# Side-chain swaps in a minibinder against a DUF2200 protein

The target is a DUF2200 domain-containing protein from the Terrabacteria group.

Target sequence: MGDDLSSVFKKVTRKGRTKEELAEVICWLTQLDTTELEQTITSTQTLAEFFAKIKLNPKANLIKGKVCGIQVEVLADPFLRKVRYLDKLVDELAQGKPMAKVLRT

Starting minibinder: SEEEERDRFIYENMKRIGEKIPEDTEDNRKLKRELLEKLDEIEKNGGKITKEDADFLLKQSDKIILSPFFLKMTVADAIPLYLVRFLLSLYQQ

Computed backbone of the complex, before any changes:
Amino acid sequence: MGDDLSSVFKKVTRKGRTKEELAEVICWLTQLDTTELEQTITSTQTLAEFFAKIKLNPKANLIKGKVCGIQVEVLADPFLRKVRYLDKLVDELAQGKPMAKVLRT
Amino acid sequence: SEEEERDRFIYENMKRIGEKIPEDTEDNRKLKRELLEKLDEIEKNGGKITKEDADFLLKQSDKIILSPFFLKMTVADAIPLYLVRFLLSLYQQ
Repeated sequence: MGDDLSSVFKKVTRKGRTKEELAEVICWLTQLDTTELEQTITSTQTLAEFFAKIKLNPKANLIKGKVCGIQVEVLADPFLRKVRYLDKLVDELAQGKPMAKVLRT
Repeated sequence: SEEEERDRFIYENMKRIGEKIPEDTEDNRKLKRELLEKLDEIEKNGGKITKEDADFLLKQSDKIILSPFFLKMTVADAIPLYLVRFLLSLYQQ
């Protein structure tokens, strides 16, 4: 393991919408602060364990639309819906949507 | 260059994830094979990721995030894939 994940995250150079905005989206969705996010990233926790433990931002239910061919708001399984919410927000960020639109108010 | 650093980041992370795909089902074996073969092709052609390569890798990443295997990955291994997907989407603009 040449670099830790925090270091890998920092090495990728962007136009300013990249690792910082991705972290902001994750923190908004999961209600973690940046310290808690870094602790999670350096842990041995699985993605499934992570999503099982978190309580999403209450505004997450405003997230609508498709990602990977899946319409997120119609998913019945609450666990999978959490995972697909993250996928949807990251996709919106990648499409160039402004942060004010990606983060639901 | 920034493009070379971006391409290397994508390559290294996709390869690391691809090598961890379990060979327990035919779907997983096919996904692993196709991904690693594409990455070998990119490496042999000098490591540059074309728009066509990025489209392929983005589609393979869709299959990864939808796979039960992905939920069993550590957060440490899984989170860089979201950054990779963001980077791959930039080739499509």

Every structure and binding outcome here is computed, with no experimental measurement behind it.

## The binder's first and third helices

Does the binder mutant L66->A have less affinity for the target than the starting design? No, it is predicted to have more. The binder's L66, in helix 3, rests against target C68 and I70, whereas alanine only grazes target R84. Meanwhile, binder L71 picks up target L47, A48 and F51, although I65 and Y82 lose contacts. A smaller side chain may let the binder settle differently. This mutant becomes the parent sequence.

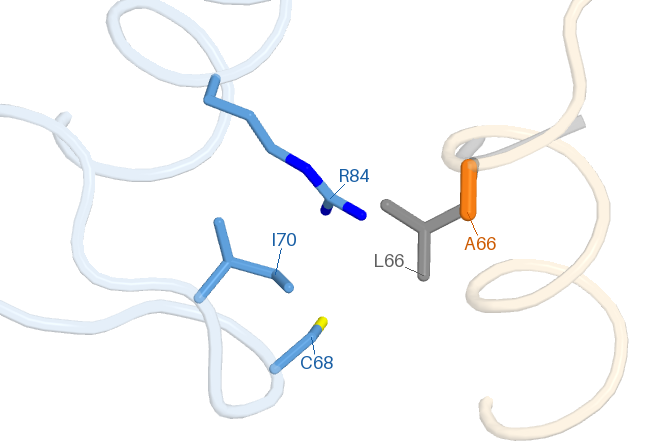
L66->A beside target C68, I70 and R84, with the old side chain gray, the new one orange and target residues blue. The close-ups each come from a single predicted structure, whose polar contacts are dashed; a bond that most other predictions lack is treated as absent in the text.

How does E3->D + E5->M compare with the parent sequence? Its predicted affinity is a close match. Binder position 3 makes no lasting contact with either acid in place. Methionine at position 5 lies against target K11, which glutamate only brushed, but the added packing brings no clear benefit. Neither swap is kept.

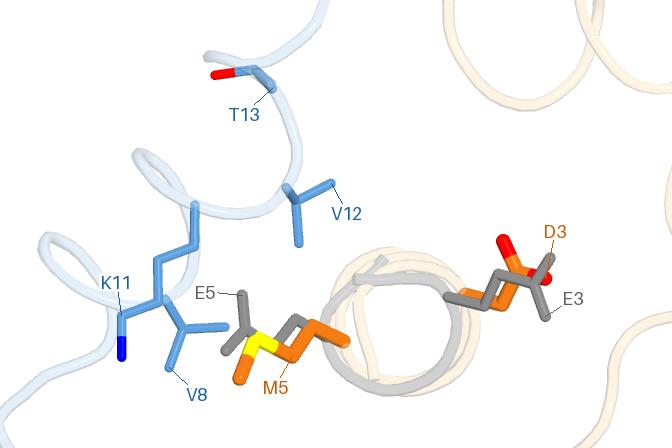
E3->D + E5->M, shown with target V8, K11, V12 and T13.

## Around the target's T44 to L47 stretch, and farther afield

True or false: V75->M costs the binder some binding. True, the model predicts a loss. Binder V75 nestles among target T40, I41, L47 and F50 and makes a backbone hydrogen bond to target Q45. Methionine keeps that bond but trades I41 for packing against Q45 and T46. The site seems to suit a compact, branched side chain better than a long, flexible one, and valine stays.

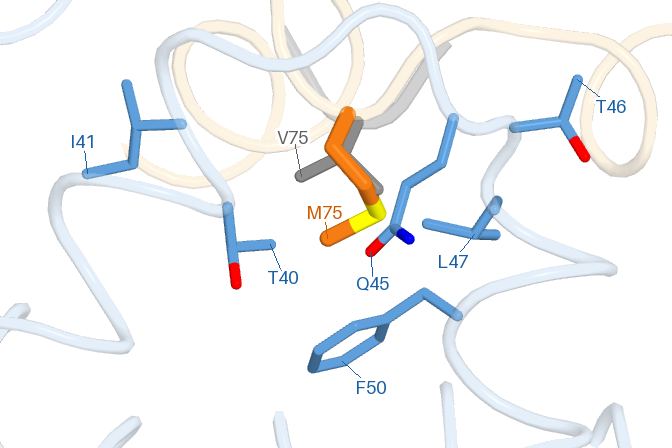
V75->M among target T40, I41, Q45, T46, L47 and F50.

Does T74->S leave less affinity than the parent sequence has? No, predicted affinity is about the same. Both residues sit in a binder loop and skim target T44 through L47, so threonine's extra methyl group appears to contribute little. The parent sequence is unchanged.

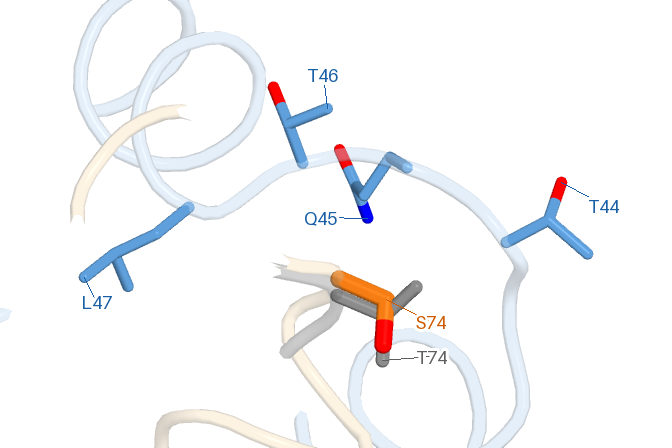
T74->S alongside target T44, Q45, T46 and L47.

Where does F9->Y + R85->A stand against the parent sequence? It falls far short in predicted affinity. In binder helix 1, F9 touches the target's own F9, while tyrosine shifts to target V8. In helix 5, alanine removes both R85's salt bridge to target D87 and its potentially repulsive approach to target R84. Binder L71 also loses several partners. The damage cannot be assigned to either swap alone, and both are dropped.

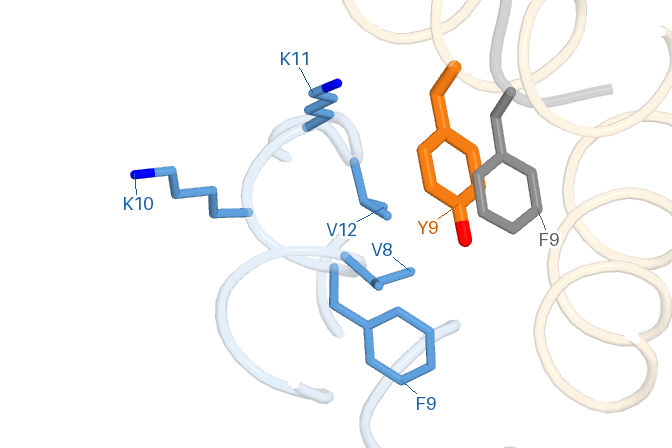
The binder's F9->Y near target V8, F9, K10, K11 and V12.

True or false: K72->Y weakens binding. True, and the predicted loss is large. Lysine and tyrosine at this helix 4 position both make only glancing contact with target T46. Next door, binder L71 loses its packing against target L47, A48 and F51, but the contacts do not really explain so steep a fall. The binder keeps K72.

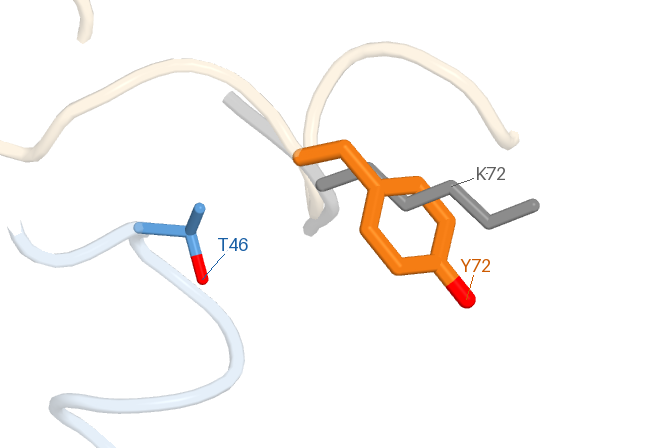
K72->Y next to target T46.

Does F70->Y + T74->L hold the target less tightly than the parent sequence? Yes, far less, according to the prediction. Binder F70 lies against target L47 and V83; tyrosine keeps both and adds target F79. Leucine at binder position 74 presses on target T44, which threonine only skimmed. Burying a hydroxyl among nonpolar residues could be costly, as could enlarging the loop residue, and this pair cannot separate the two. Neither is carried forward.

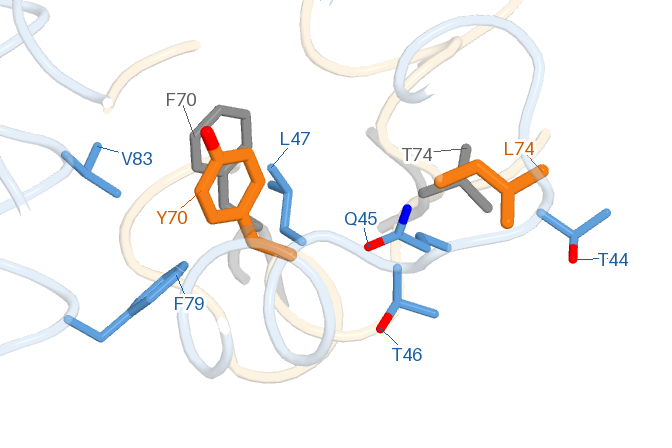
F70->Y + T74->L with target T44 through L47, F79 and V83.

## Helix 5 and the residues leading into it

How does P80->D measure up to the parent sequence? The two are about level in computed affinity. Neither proline nor aspartate at this helix 5 position holds a contact with the target. Elsewhere, binder F9, T74 and A76 gain packing while L71 loses target L47, A48 and F51, so losing those L71 contacts need not mean a poorer design. The swap is set aside.

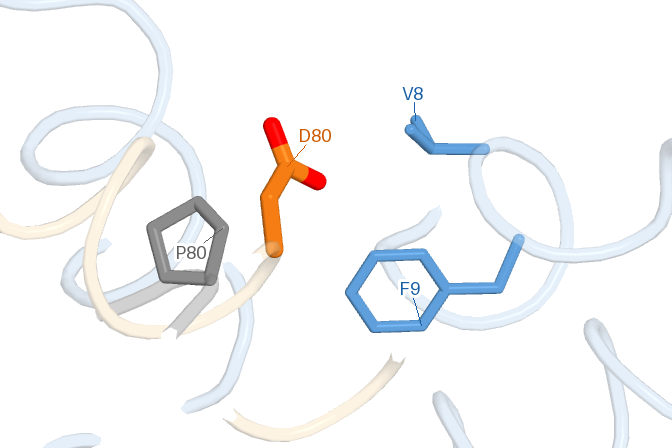
P80->D, shown with target V8 and F9.

True or false: R85->I + F86->I gives up some binding. False, the binder is predicted to gain. Binder F86 touches target L93 and A94, whereas I86 fits against T18, L22, V90 and L93, a largely nonpolar patch that may suit a branched aliphatic side chain. Binder I85 only brushes target A94, losing both the salt bridge to D87 and the like-charge approach to R84.

Nearby, binder Y82 gains a hydrogen bond to target D87, and binder S89 gains one to the backbone of target A94. Either swap could be responsible, but the salt bridge is evidently dispensable in this combination. Both join the parent sequence.

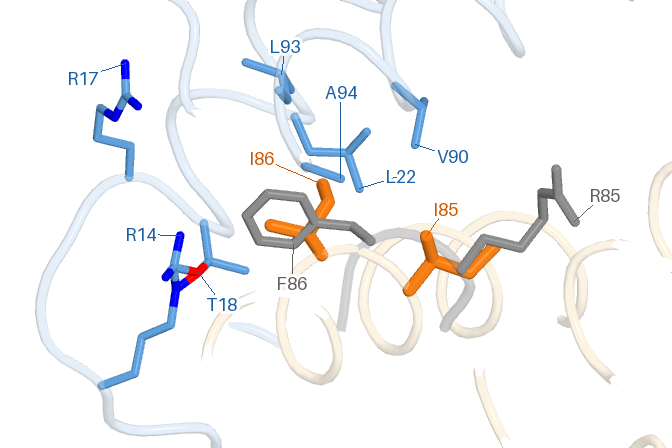
R85->I + F86->I with target residues including T18, L22, V90, L93 and A94.

Does T74->W + L83->E retain less affinity than this new parent sequence? Yes, its predicted affinity is far lower. In the parent, binder L83 sits against target F9, T18 and L22, and binder T74 skims the target loop around Q45. The mutant cannot be placed reliably on the target, so its contacts are unknown. A charge in a mostly nonpolar site and a bulky ring beside the loop are both plausible causes. Both swaps are discarded.

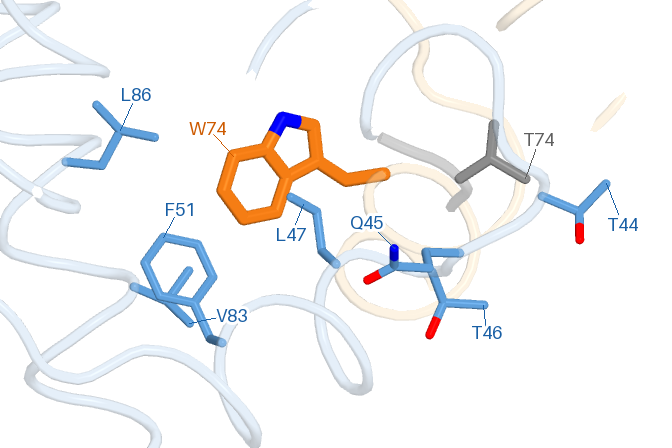
T74->W laid onto the parent's pose, near target T44 through L47, F51, V83 and L86.

How does F70->M + A76->K fare against the parent sequence? It falls short in modelled affinity. Methionine at binder position 70 still reaches target L47 but loses V83, which the ring also covered. Lysine at position 76 makes only light contact with target I41, T42 and S43, much as alanine did with I41 and S43. Reduced nonpolar coverage may matter, though lysine could share the blame. The parent sequence stands.

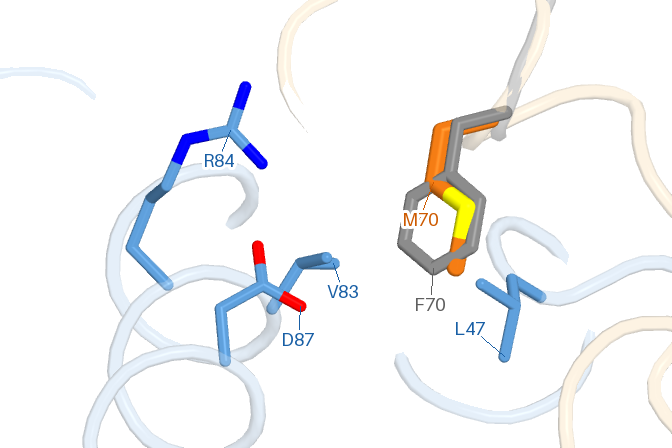
F70->M near target L47, V83, R84 and D87.

True or false: P80->D + V84->S costs binding. False, predicted binding improves. Neither helix 5 position has a lasting target contact before or after, so direct contacts do not explain the gain. Elsewhere, binder T74, A76 and I86 gain packing against target T44, I41 and A94, respectively, which may reflect a small shift of the helix. P80->D alone was neutral, hinting at a role for serine, but that was in an earlier parent. Both swaps are carried forward.

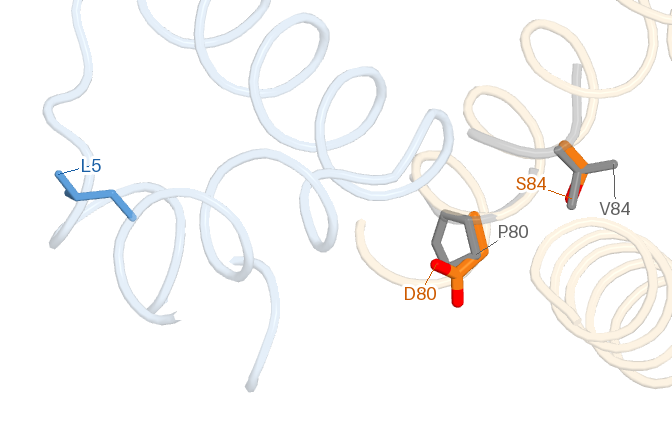
P80->D + V84->S, shown with target L5.

## Across the interface, from core to rim

Is L71->S + S89->Y a weaker binder than the updated parent sequence? Yes, it is predicted to be weaker. Serine at binder position 71 preserves the backbone hydrogen bond to target A48 and contact with F79, but loses leucine's reach to V83. Tyrosine at position 89 stays against target A94 and adds a hydrogen bond to D91. Binder I65 and Y82 also lose contacts. The lost packing may outweigh the new bond, although neither swap is tested alone. Both are dropped.

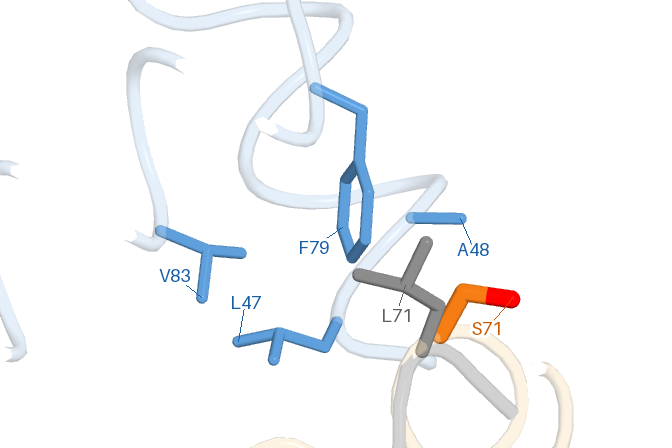
L71->S beside target L47, A48, F79 and V83.

How does D62->S + A76->V compare with the parent sequence? It matches closely in predicted affinity. Binder position 62, in helix 3, just grazes target C68 as either aspartate or serine. At position 76, valine meets target I41 as alanine does, and its extra bulk finds no new partner. The parent sequence stays as it is.

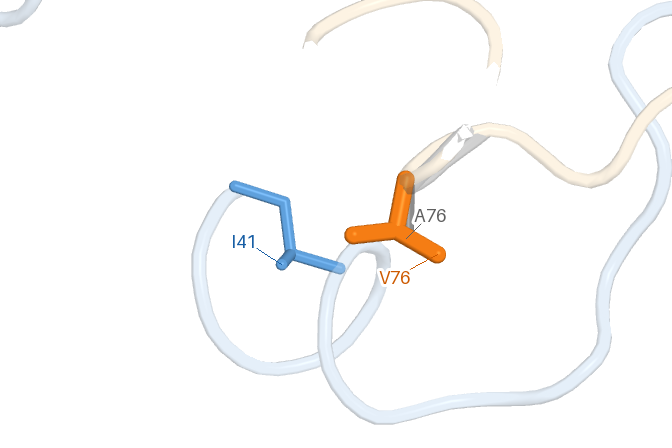
A76->V against target I41.

True or false: A76->P + I86->L sacrifices binding. False, the model has binding holding about steady. Proline keeps the contact with target I41, perhaps tolerated because it lies near the start of helix 5, where its missing backbone NH matters little. Leucine keeps isoleucine's contacts with target T18, V90, L93 and A94 and adds L22, while binder L83 lets go of that same residue. Neither swap is adopted.

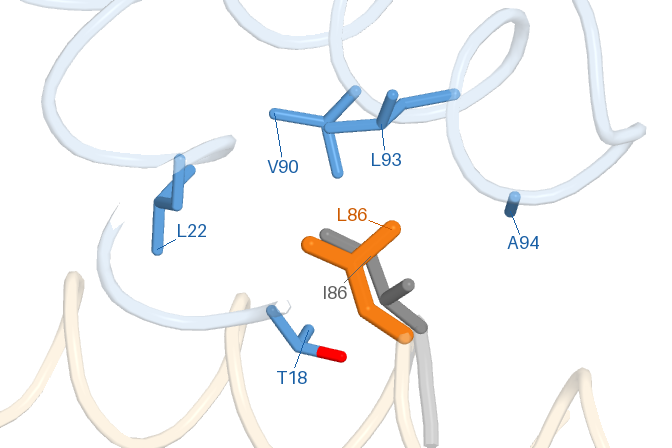
I86->L among target T18, L22, V90, L93 and A94.

Does M73->Q + I86->L have less affinity than the parent sequence? No, it is expected to have about the same. The binder's loop residue M73 hydrogen-bonds to target L47 backbone to backbone, and glutamine does likewise, which probably explains the tolerance. Binder L86 again adds target L22. Helix 3 gains some packing while helix 4 loses some, and the parent sequence is retained.

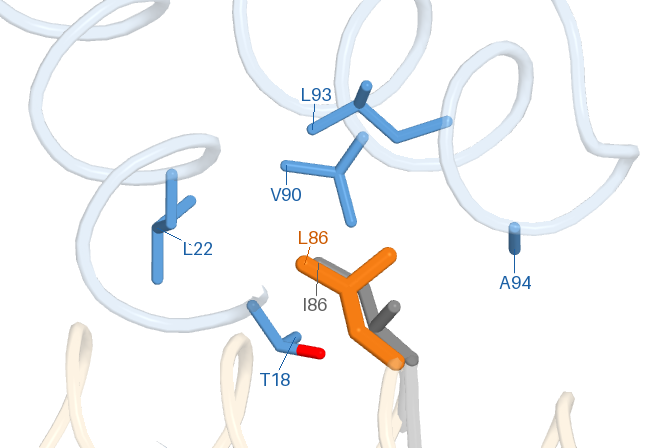
I86->L in this mutant, with target T18, L22, V90, L93 and A94.

Where does L83->I + L90->M land relative to the parent sequence? Its computed affinity is much the same. Isoleucine at binder position 83 touches target T18, K19 and L22, just as leucine does, and methionine at position 90 takes over leucine's contact with target R14. Both swaps preserve the nonpolar character of this face of helix 5, which may be all these sites need. Neither is kept.

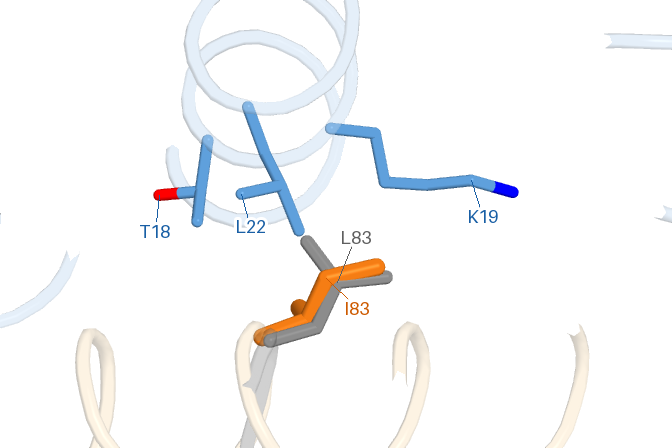
L83->I against target T18, K19 and L22.

True or false: K72->E costs the binder some of its grip. False, predicted binding is retained. Glutamate brushes target T46, as lysine does, and also grazes A48. Since reversing the charge is tolerated, the earlier loss with tyrosine probably has more to do with its aromatic bulk than with removing a positive charge. The parent sequence is unchanged.

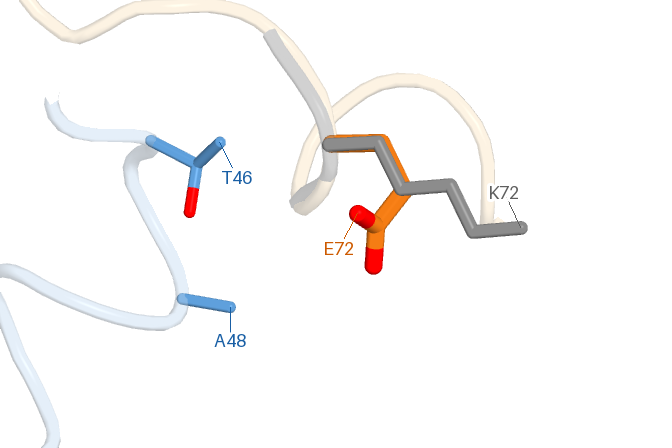
K72->E near target T46 and A48.

## What this target wants from a binder

The best design carries L66->A + P80->D + V84->S + R85->I + F86->I. It is predicted to bind far better than the starting design, with a confidently modelled interface.

Final sequence: SEEEERDRFIYENMKRIGEKIPEDTEDNRKLKRELLEKLDEIEKNGGKITKEDADFLLKQSDKIIASPFFLKMTVADAIDLYLSIILLSLYQQ

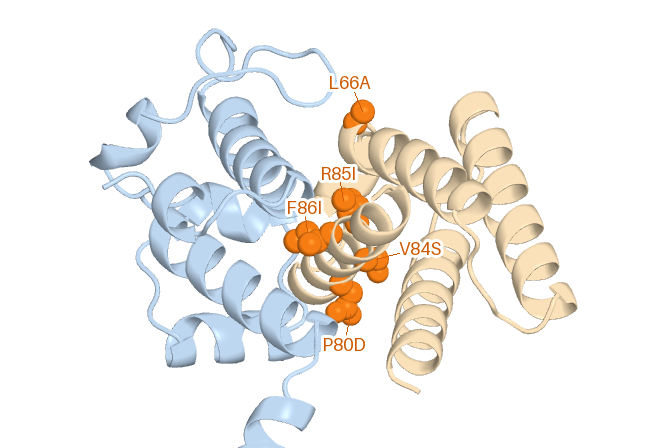
The final complex, with the target pale blue, the binder pale orange and side chains that differ from the start as orange spheres.

The predictions favor a mostly nonpolar face along binder helix 5. Compact V75 fits against target T40, L47 and F50, and binder I79 meets target I26 and I41. Binder Y82 combines packing against target L22, L86 and V90 with a hydrogen bond to D87. Leucine and isoleucine both serve at binder positions 83 and 86, facing the target surface around T18.

Just before that helix, the favored designs keep large hydrophobic residues, F70 and L71, over target L47, F79 and V83. Binder positions 71, 73 and 75 form backbone hydrogen bonds to target A48, L47 and Q45, respectively. Away from this core, the predictions favor alanine over leucine at binder position 66, I85 together with I86, and the polar pair D80 and S84.

The swaps to avoid on their own evidence are V75->M and K72->Y. Bulky residues at binder position 74, a charge at 83, serine at 71, replacements for F70, and F9->Y + R85->A also deserve caution, though their predicted losses all come from paired swaps.